# Designing a minibinder against a flavin reductase-like protein

The target is a flavin reductase-like domain-containing protein from Chloroflexota.

Target sequence: METFPVMTLDPEALRSAMRAWSAGVTVVAAAYENDRHGMTANSFTSISLDPAWITIAMKKDTRTHELTLKSGAFGLTILASSQKRVSDLFAGRLPESADRFSHVQIETLVTGSPLIVGGLSWMDCRVVHTHDAGLNTLFIAEVAAARGTGEGEPLIYHNREYWALSRLE

Starting binder: GSYTITVNIKKTKSGGRPIYLITVTITDDNGKVKDVIVVSVPDEADADKQVEKLTKKAVEIAKSYI

This is the structural model for those sequences.
């Protein structure tokens, strides 16, 4: 006799399916008054060039989420393949994670949001819309400033592991 | 080697609204682009301020290559 899910997909089944998806790794950071926080994220998507809009999902129970709402802004840095430790740092996986900003070089430009120096690129963003996404908020943001040439080797997250790209052919 | 800093200001539209795009490019003496910073602002006075700010930033970035 077959048994089917009645109402919702088992979270483990969804998690297992999502392991097949590969994404770049980013650090999202925000500041408000004298506070700043950042977190590793891989839910970044570029959705439009004109207007210059991107999205990122942030968990509602994080300090970065709170500061993003308060400031209306965030910085997003795309990590290089050499920056696995930066990813772990901002994911809260290292003893140094309690003082994470003292272990990277930060700059600011137009919104006051923290931008990590040394990544492949960064985007300094102003929030234009939010959508309730259950335990997350989906932020839609306009890119007010960006830095980067598009060159370099990205850090990739796949199947709960970090990878580097390998060019086919 | 030396570096060239190029500043371009373009009046254009984003989502139907007029904006000024300031692009700062740092190029090495082989013609390779080493860095690019782009800023979008809504008016000319803000654009002039950003040109000054970004030019100073680009000089500091270029000095870091030496």
């Amino acid at each position: 006799m077959e048994t089917f899910p009645v109402m919702t997909l088992d979270p483990e089944a969804l998690r297992s399916a999502m392991r097949a998806w590969s994404a770049g790794v980013t650090v999202v950071a925000a500041a408000y008054e004298n506070d700043r926080h950042g977190m590793t994220a891989n839910s970044f998507t570029s959705i439009s060039l004109d207007p210059a809009w991107i999205t990122i999902a942030m968990k509602k129970d994080t300090r970065t989420h709170e500061l993003t709402l308060k400031s209306g802004a965030f910085g997003l840095t795309i990590l290089a393949s050499s920056q696995k430790r930066v990813s772990d740092l901002f994911a809260g996986r290292l003893p140094e994670s309690a003082d994470r900003f003292s272990h990277v070089q930060i700059e600011t430009l137009v919104t006051g949001s923290p931008l990590i120096v040394g990544g492949l690129s960064w985007m300094d963003c102003r929030v234009v819309h939010t959508h309730d996404a259950g335990l997350n908020t989906l932020f839609i943001a306009e890119v007010a400033a960006a830095r980067g040439t598009g060159e370099g080797e990205p850090l990739i997250y796949h199947n709960r592991e970090y990878w580097a790209l390998s060019r086919l052919e | 080697g030396s570096y060239t800093i190029t500043v371009n200001i373009k009046k254009t539209k984003s989502g139907g609204r007029p904006i000024y795009l300031i692009t700062v490019t740092i190029t090495d003496d082989n013609g390779k682009v080493k860095d690019v910073i782009v800023v979008s602002v809504p008016d000319e006075a803000d654009a002039d301020k950003q040109v000054e700010k970004l030019t100073k930033k680009a000089v500091e970035i270029a000095k870091s290559y030496i």

All structures and effects on binding described here are computed, and none has been tested by experiment.

## 1. S40I

Q: Binder S40, in the third strand, makes a backbone-to-backbone hydrogen bond with target A144. What does S40I do?

A: It is predicted to be neutral, so the starting design stays. I40 keeps the bond, although binder K32 loses its salt bridge to target E151. A main-chain bond probably depends little on which of these side chains is present.

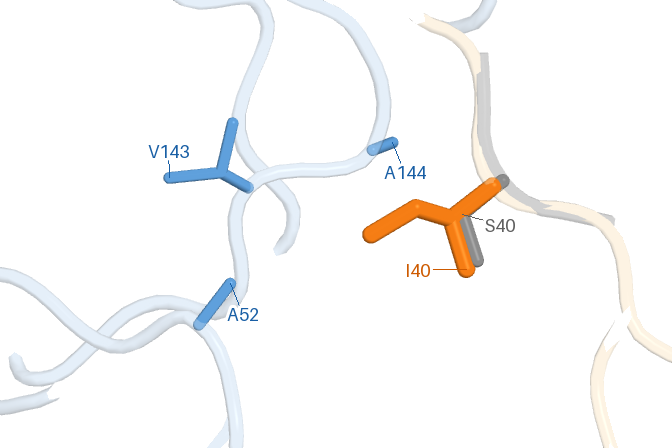
S40I near target A52, V143 and A144, with the old side chain gray, the new one orange and target residues blue. These views use one predicted model apiece and draw its polar contacts as dashes; only those that persist from model to model count as bonds in the text.

## 2. L54V

Q: L54, in the binder's helix, packs against target L109. How does the smaller valine of L54V fare?

A: Computed binding goes up, and this becomes the best design so far. V54 only grazes target L109 and V110, but binder K57 and I61 now pack against L109, and K57 hydrogen-bonds to target T108. Binder K53 lets go of L109, and the K32 salt bridge is lost. The shorter side chain may let the helix settle differently around L109.

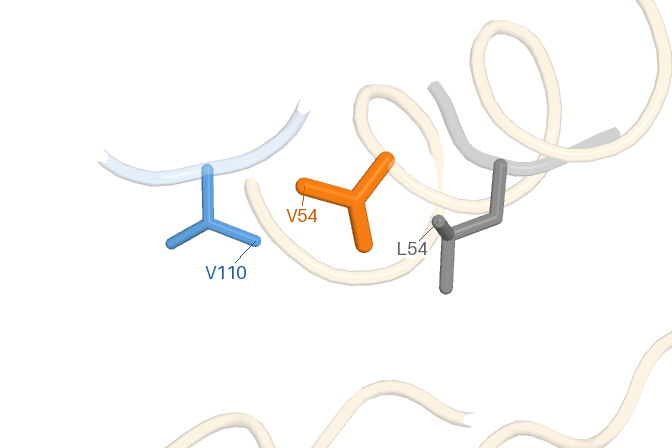
L54V near target V110, with the old binder superimposed on the new pose.

## 3. G15K

Q: Binder G15, in a loop, hydrogen-bonds through its backbone to target D50. What follows from G15K?

A: The mutation is predicted to be harmful. K15 keeps the bond and rests against target P51, while binder S14 also bonds to D50. These added contacts do not explain the loss.

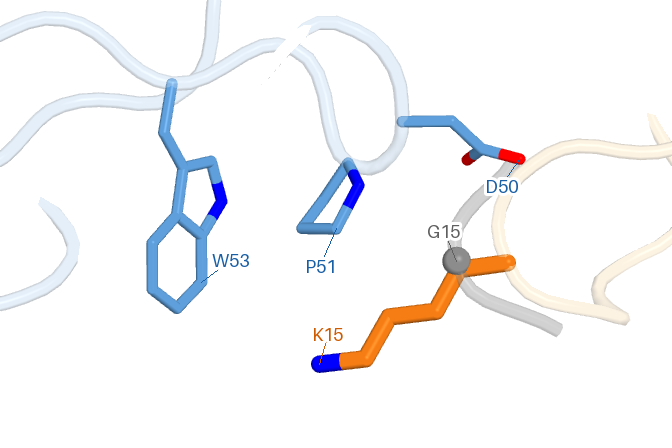
G15K beside target D50, P51 and W53.

## 4. R17E

Q: R17, in the binder's second strand, forms a salt bridge with target E142. What happens when R17E reverses its charge?

A: The design ranks worse. E17 has no stable contact with the target, and binder Y65 comes away from target V117. Replacing an attractive charge pair with like charges is the likely cause.

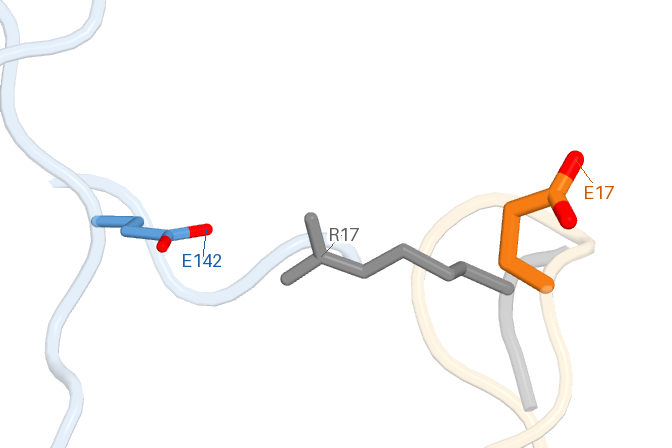
R17E and target E142.

## 5. I37N

Q: Binder I37, in the third strand, lies against target R147. What is the effect of I37N?

A: The result is a large predicted loss. N37 still touches R147, but binder Y65 loses its packing on target V117. A polar amide is probably a poor substitute for isoleucine against the hydrocarbon stem of arginine.

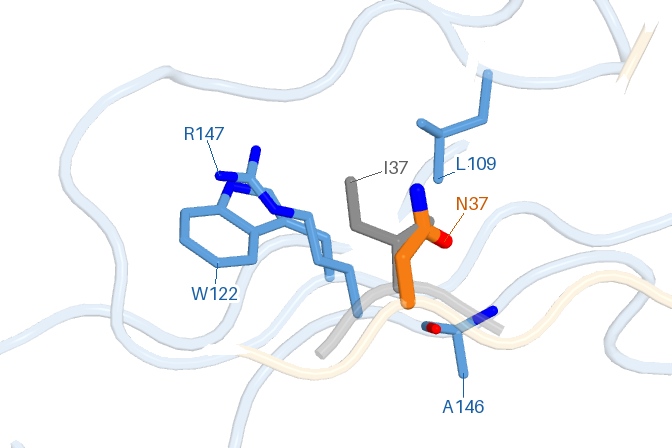
I37N among target L109, W122, A146 and R147.

## 6. D35E

Q: Binder D35, also in the third strand, packs against target R147 and forms a salt bridge with it. Does D35E change anything?

A: It is predicted to be beneficial and joins L54V in the best design so far. E35 keeps the salt bridge without the packing. Binder I37 now reaches target W122, and binder Y65 packs against target E107. The longer acid may hold the charge pair while letting nearby residues fit more closely.

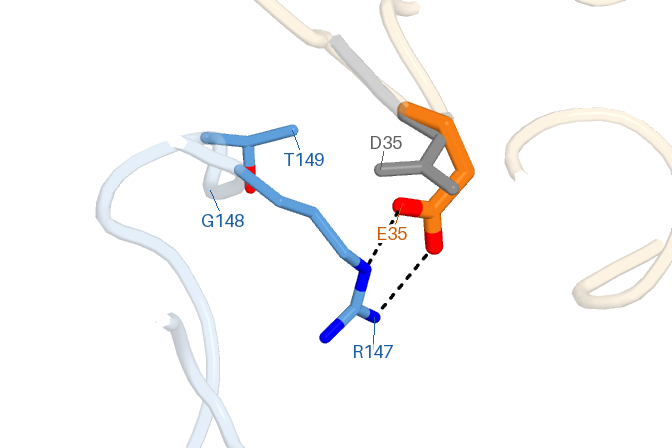
D35E beside target R147, G148 and T149.

## 7. V33P

Q: V33, in a binder loop, just brushes target T149. How does V33P compare?

A: Computed binding is about the same, and the mutation is not kept. P33 touches T149 just as lightly, and binder V36 gains packing there. This peripheral loop position appears to tolerate proline's rigidity.

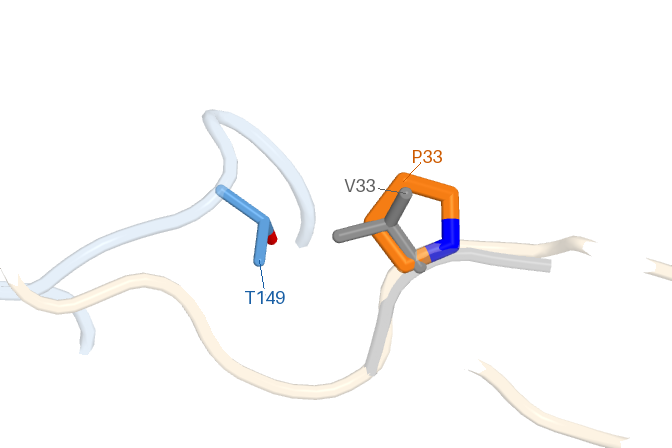
V33P near target T149.

## 8. A58K

Q: A58, in the binder's helix, packs against target L109. What comes of A58K?

A: Computed binding goes down sharply. K58 sits near the like-charged target R147. Binder K57 and I61 lose L109 while K53 regains it, and binder Y65 loses its hydrogen bond to target E107. Bulk and charge repulsion probably both disturb the helix's fit.

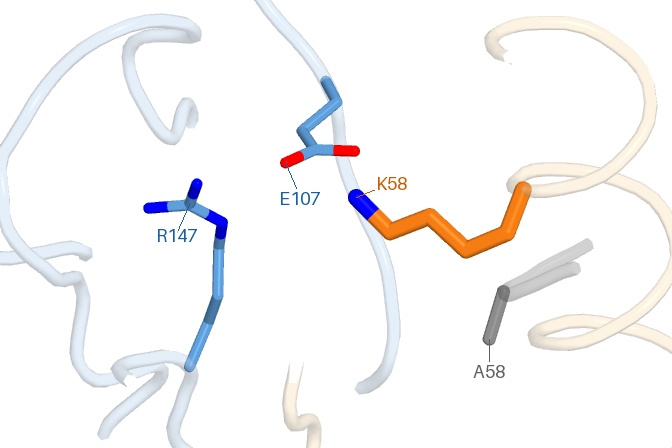
A58K near target E107 and R147, with the old binder superimposed on the new pose.

## 9. K57R

Q: Binder K57, in the helix, hydrogen-bonds to the backbone of target T108 and packs against target L109. What does K57R do?

A: It is predicted to be harmless but brings no gain, so K57 stays. R57 makes the same contacts, plausibly because both residues have a long stem and a hydrogen-bond donor at the tip. Binder V36 gains packing on target T149, while binder A58 loses L109.

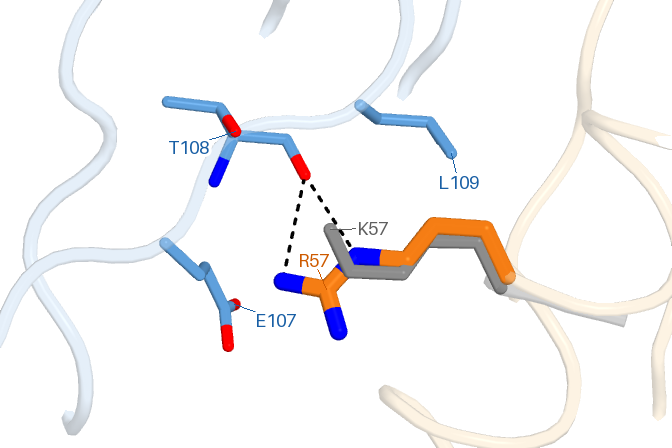
K57R with target E107, T108 and L109.

## 10. G15A

Q: Binder G15 still has its backbone bond to target D50. How does G15A fare in this loop?

A: The design ranks about the same, and glycine stays. A15 keeps the bond and packs against target P51, and binder S14 bonds to D50. G15K made these contacts too, so its penalty may come from lysine's length or charge.

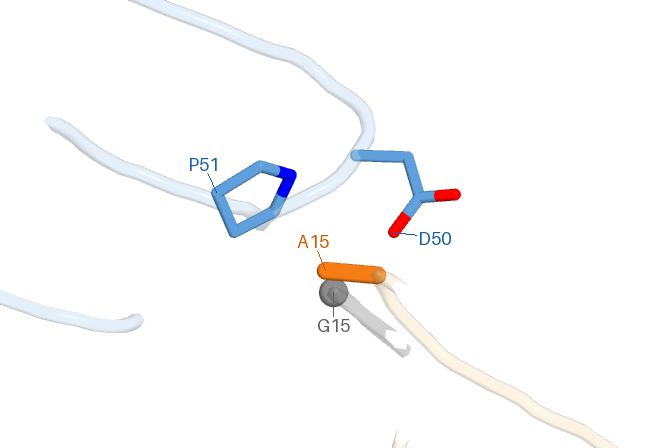
G15A beside target D50 and P51.

## 11. V36I

Q: Binder V36, in the third strand, pairs its backbone with that of target G148. What is the effect of V36I?

A: There is no clear predicted change, and valine is retained. I36 preserves the hydrogen bond and adds packing on target T149. Both side chains suit a strand, and the backbone pairing seems to matter more than the added contact.

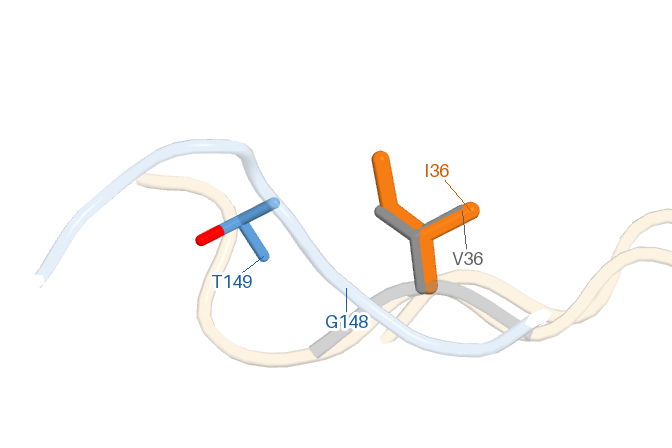
V36I alongside target G148 and T149.

## 12. E35R

Q: In the third strand, binder E35 forms a salt bridge with target R147. What happens with E35R?

A: The mutation is predicted to be strongly deleterious. The binder can no longer be placed reliably on the target, so its new contacts are unknown. Since aspartate and glutamate both pair with R147, repulsion between arginines is a likely reason.

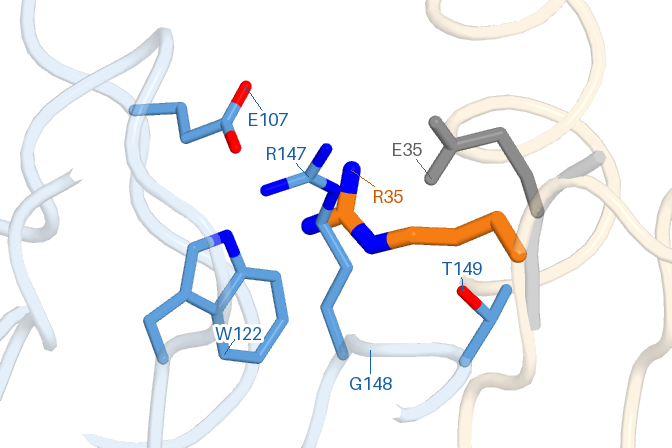
E35R superimposed on the earlier design's pose, near target E107, W122, R147, G148 and T149.

## 13. I61A

Q: I61, in the binder's helix, packs against target E107 and L109. How does I61A turn out?

A: It gives a predicted loss. A61 scarcely reaches E107, binder A58 loses L109, and the hydrogen bond from binder K57 moves from the backbone of target T108 to that of L109. Alanine seems too small to fill this space.

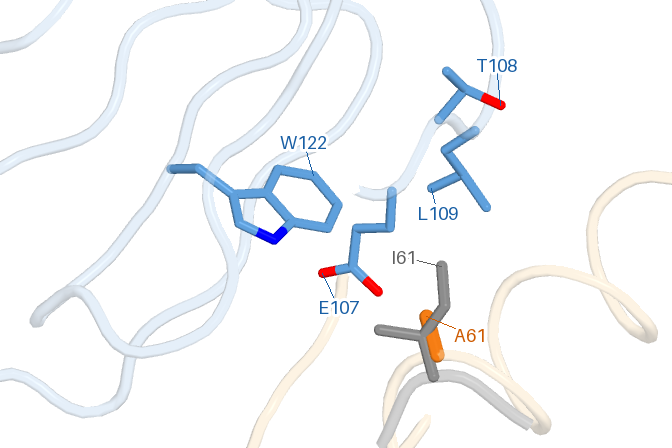
I61A among target E107, T108, L109 and W122.

## 14. K34Y

Q: Binder K34, in the third strand, makes only glancing contact with target T149. What does the aromatic ring of K34Y do?

A: The mutation is predicted to be neutral and is set aside. Y34 remains at the fringe of T149, probably with little to pack against. Binder E35 gains packing on target R147, while binder I37 and Y65 lose target W122 and V117, respectively.

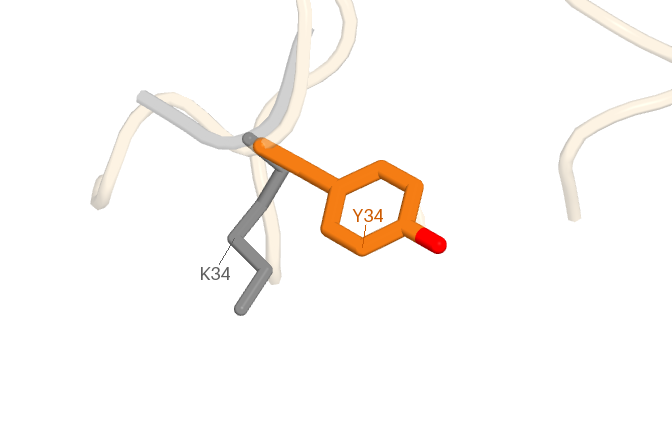
K34Y, with no target residue close enough to be drawn.

## 15. V33I

Q: Binder V33 sits in its loop, lightly touching target T149. What follows from V33I?

A: Computed binding holds steady, so V33 remains. I33 also just skims T149. Together with V33P, this suggests that the side chain here contributes little.

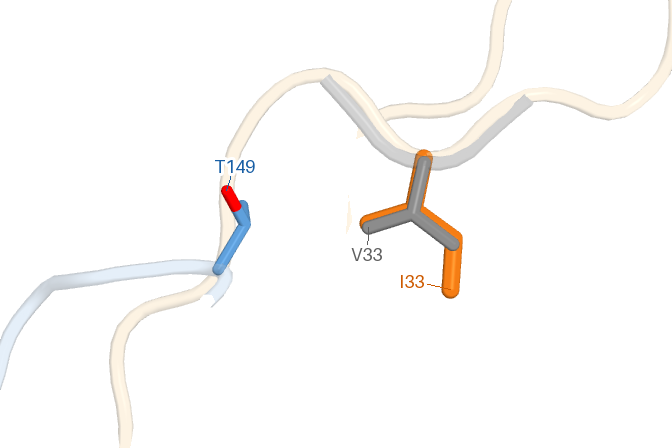
V33I near target T149.

## 16. V39P

Q: Binder V39, in the third strand, packs against target A145. How does V39P fare?

A: The design ranks far worse, and no trustworthy bound arrangement emerges. Proline lacks a backbone NH and restricts the chain's shape. It probably distorts the strand between binder V38 and S40, which bond to the backbones of target A146 and A144.

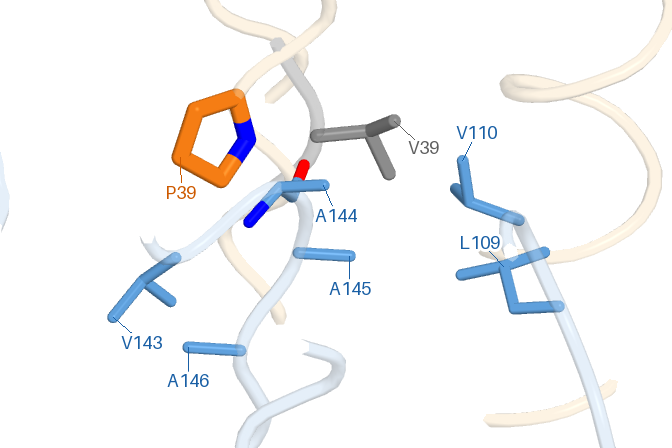
V39P superimposed on the earlier design's pose, near target L109, V110 and V143 to A146.

## 17. E44K

Q: E44, in a binder loop, has no lasting contact with the target. What does E44K do?

A: It is predicted to be very harmful. K44 makes no stable contact either, yet the helix contacts rearrange. Binder A58 and I61 lose target L109, binder K53 returns to it, and binder K57 pairs with target E107. Binder I37 also loses target W122. The contacts do not reveal why, though an indirect effect of charge is possible.

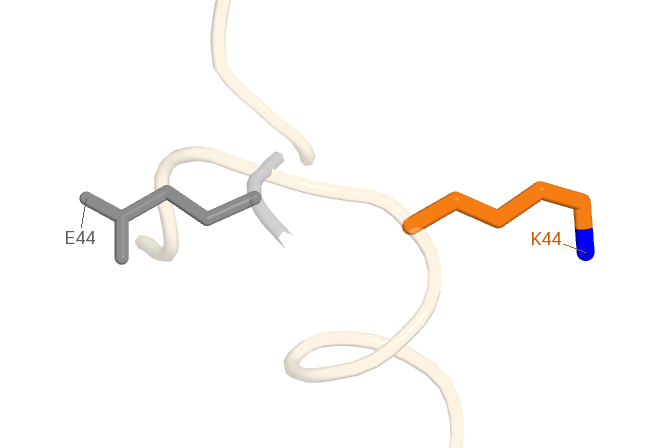
E44K, with the old binder superimposed on the new pose and no target residue close enough to be drawn.

## The final design

The best design overall carries L54V and D35E. It ranks far better than the start in computed binding, and its interface is modeled with confidence.

Final binder: GSYTITVNIKKTKSGGRPIYLITVTITDDNGKVKEVIVVSVPDEADADKQVEKVTKKAVEIAKSYI

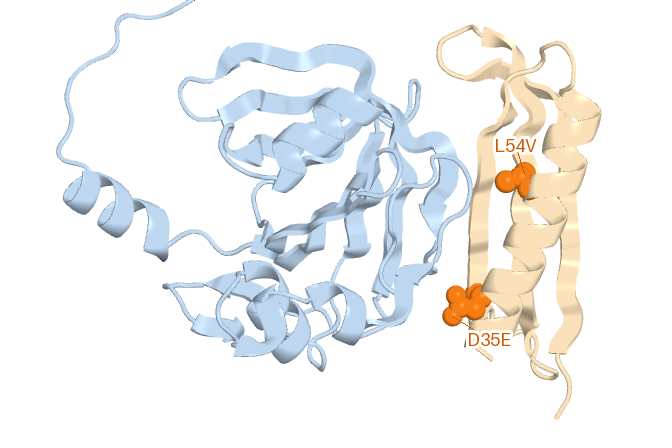
The final complex, with the target pale blue, the binder pale orange and the side chains that differ from the start as orange spheres.

## What this target wants from a binder

The predictions favor a regular strand running along target A144 to G148, held by backbone bonds from binder V36, V38 and S40. Position 35 should be acidic to meet target R147, with glutamate preferred to aspartate. Hydrophobic I37 covers target W122 and R147, while V39 rests on target A145.

On the binder's helix, the predictions favor a close fit around target L109: valine over leucine at 54, a small alanine at 58 and a larger hydrophobic isoleucine at 61. Lysine or arginine at 57 reaches the backbone of target T108, and binder Y65 contacts target E107, V117 and R147.

Toward the edges, glycine or alanine suits binder position 15 beside target D50, and R17 and E44 are best retained. Positions 33, 34, 36 and 40 tolerate the substitutions tried, without predicted gain. The models argue against positive charge near target R147, proline within the pairing strand, asparagine at 37, alanine at 61, glutamate at 17 and lysine at 15 or 44.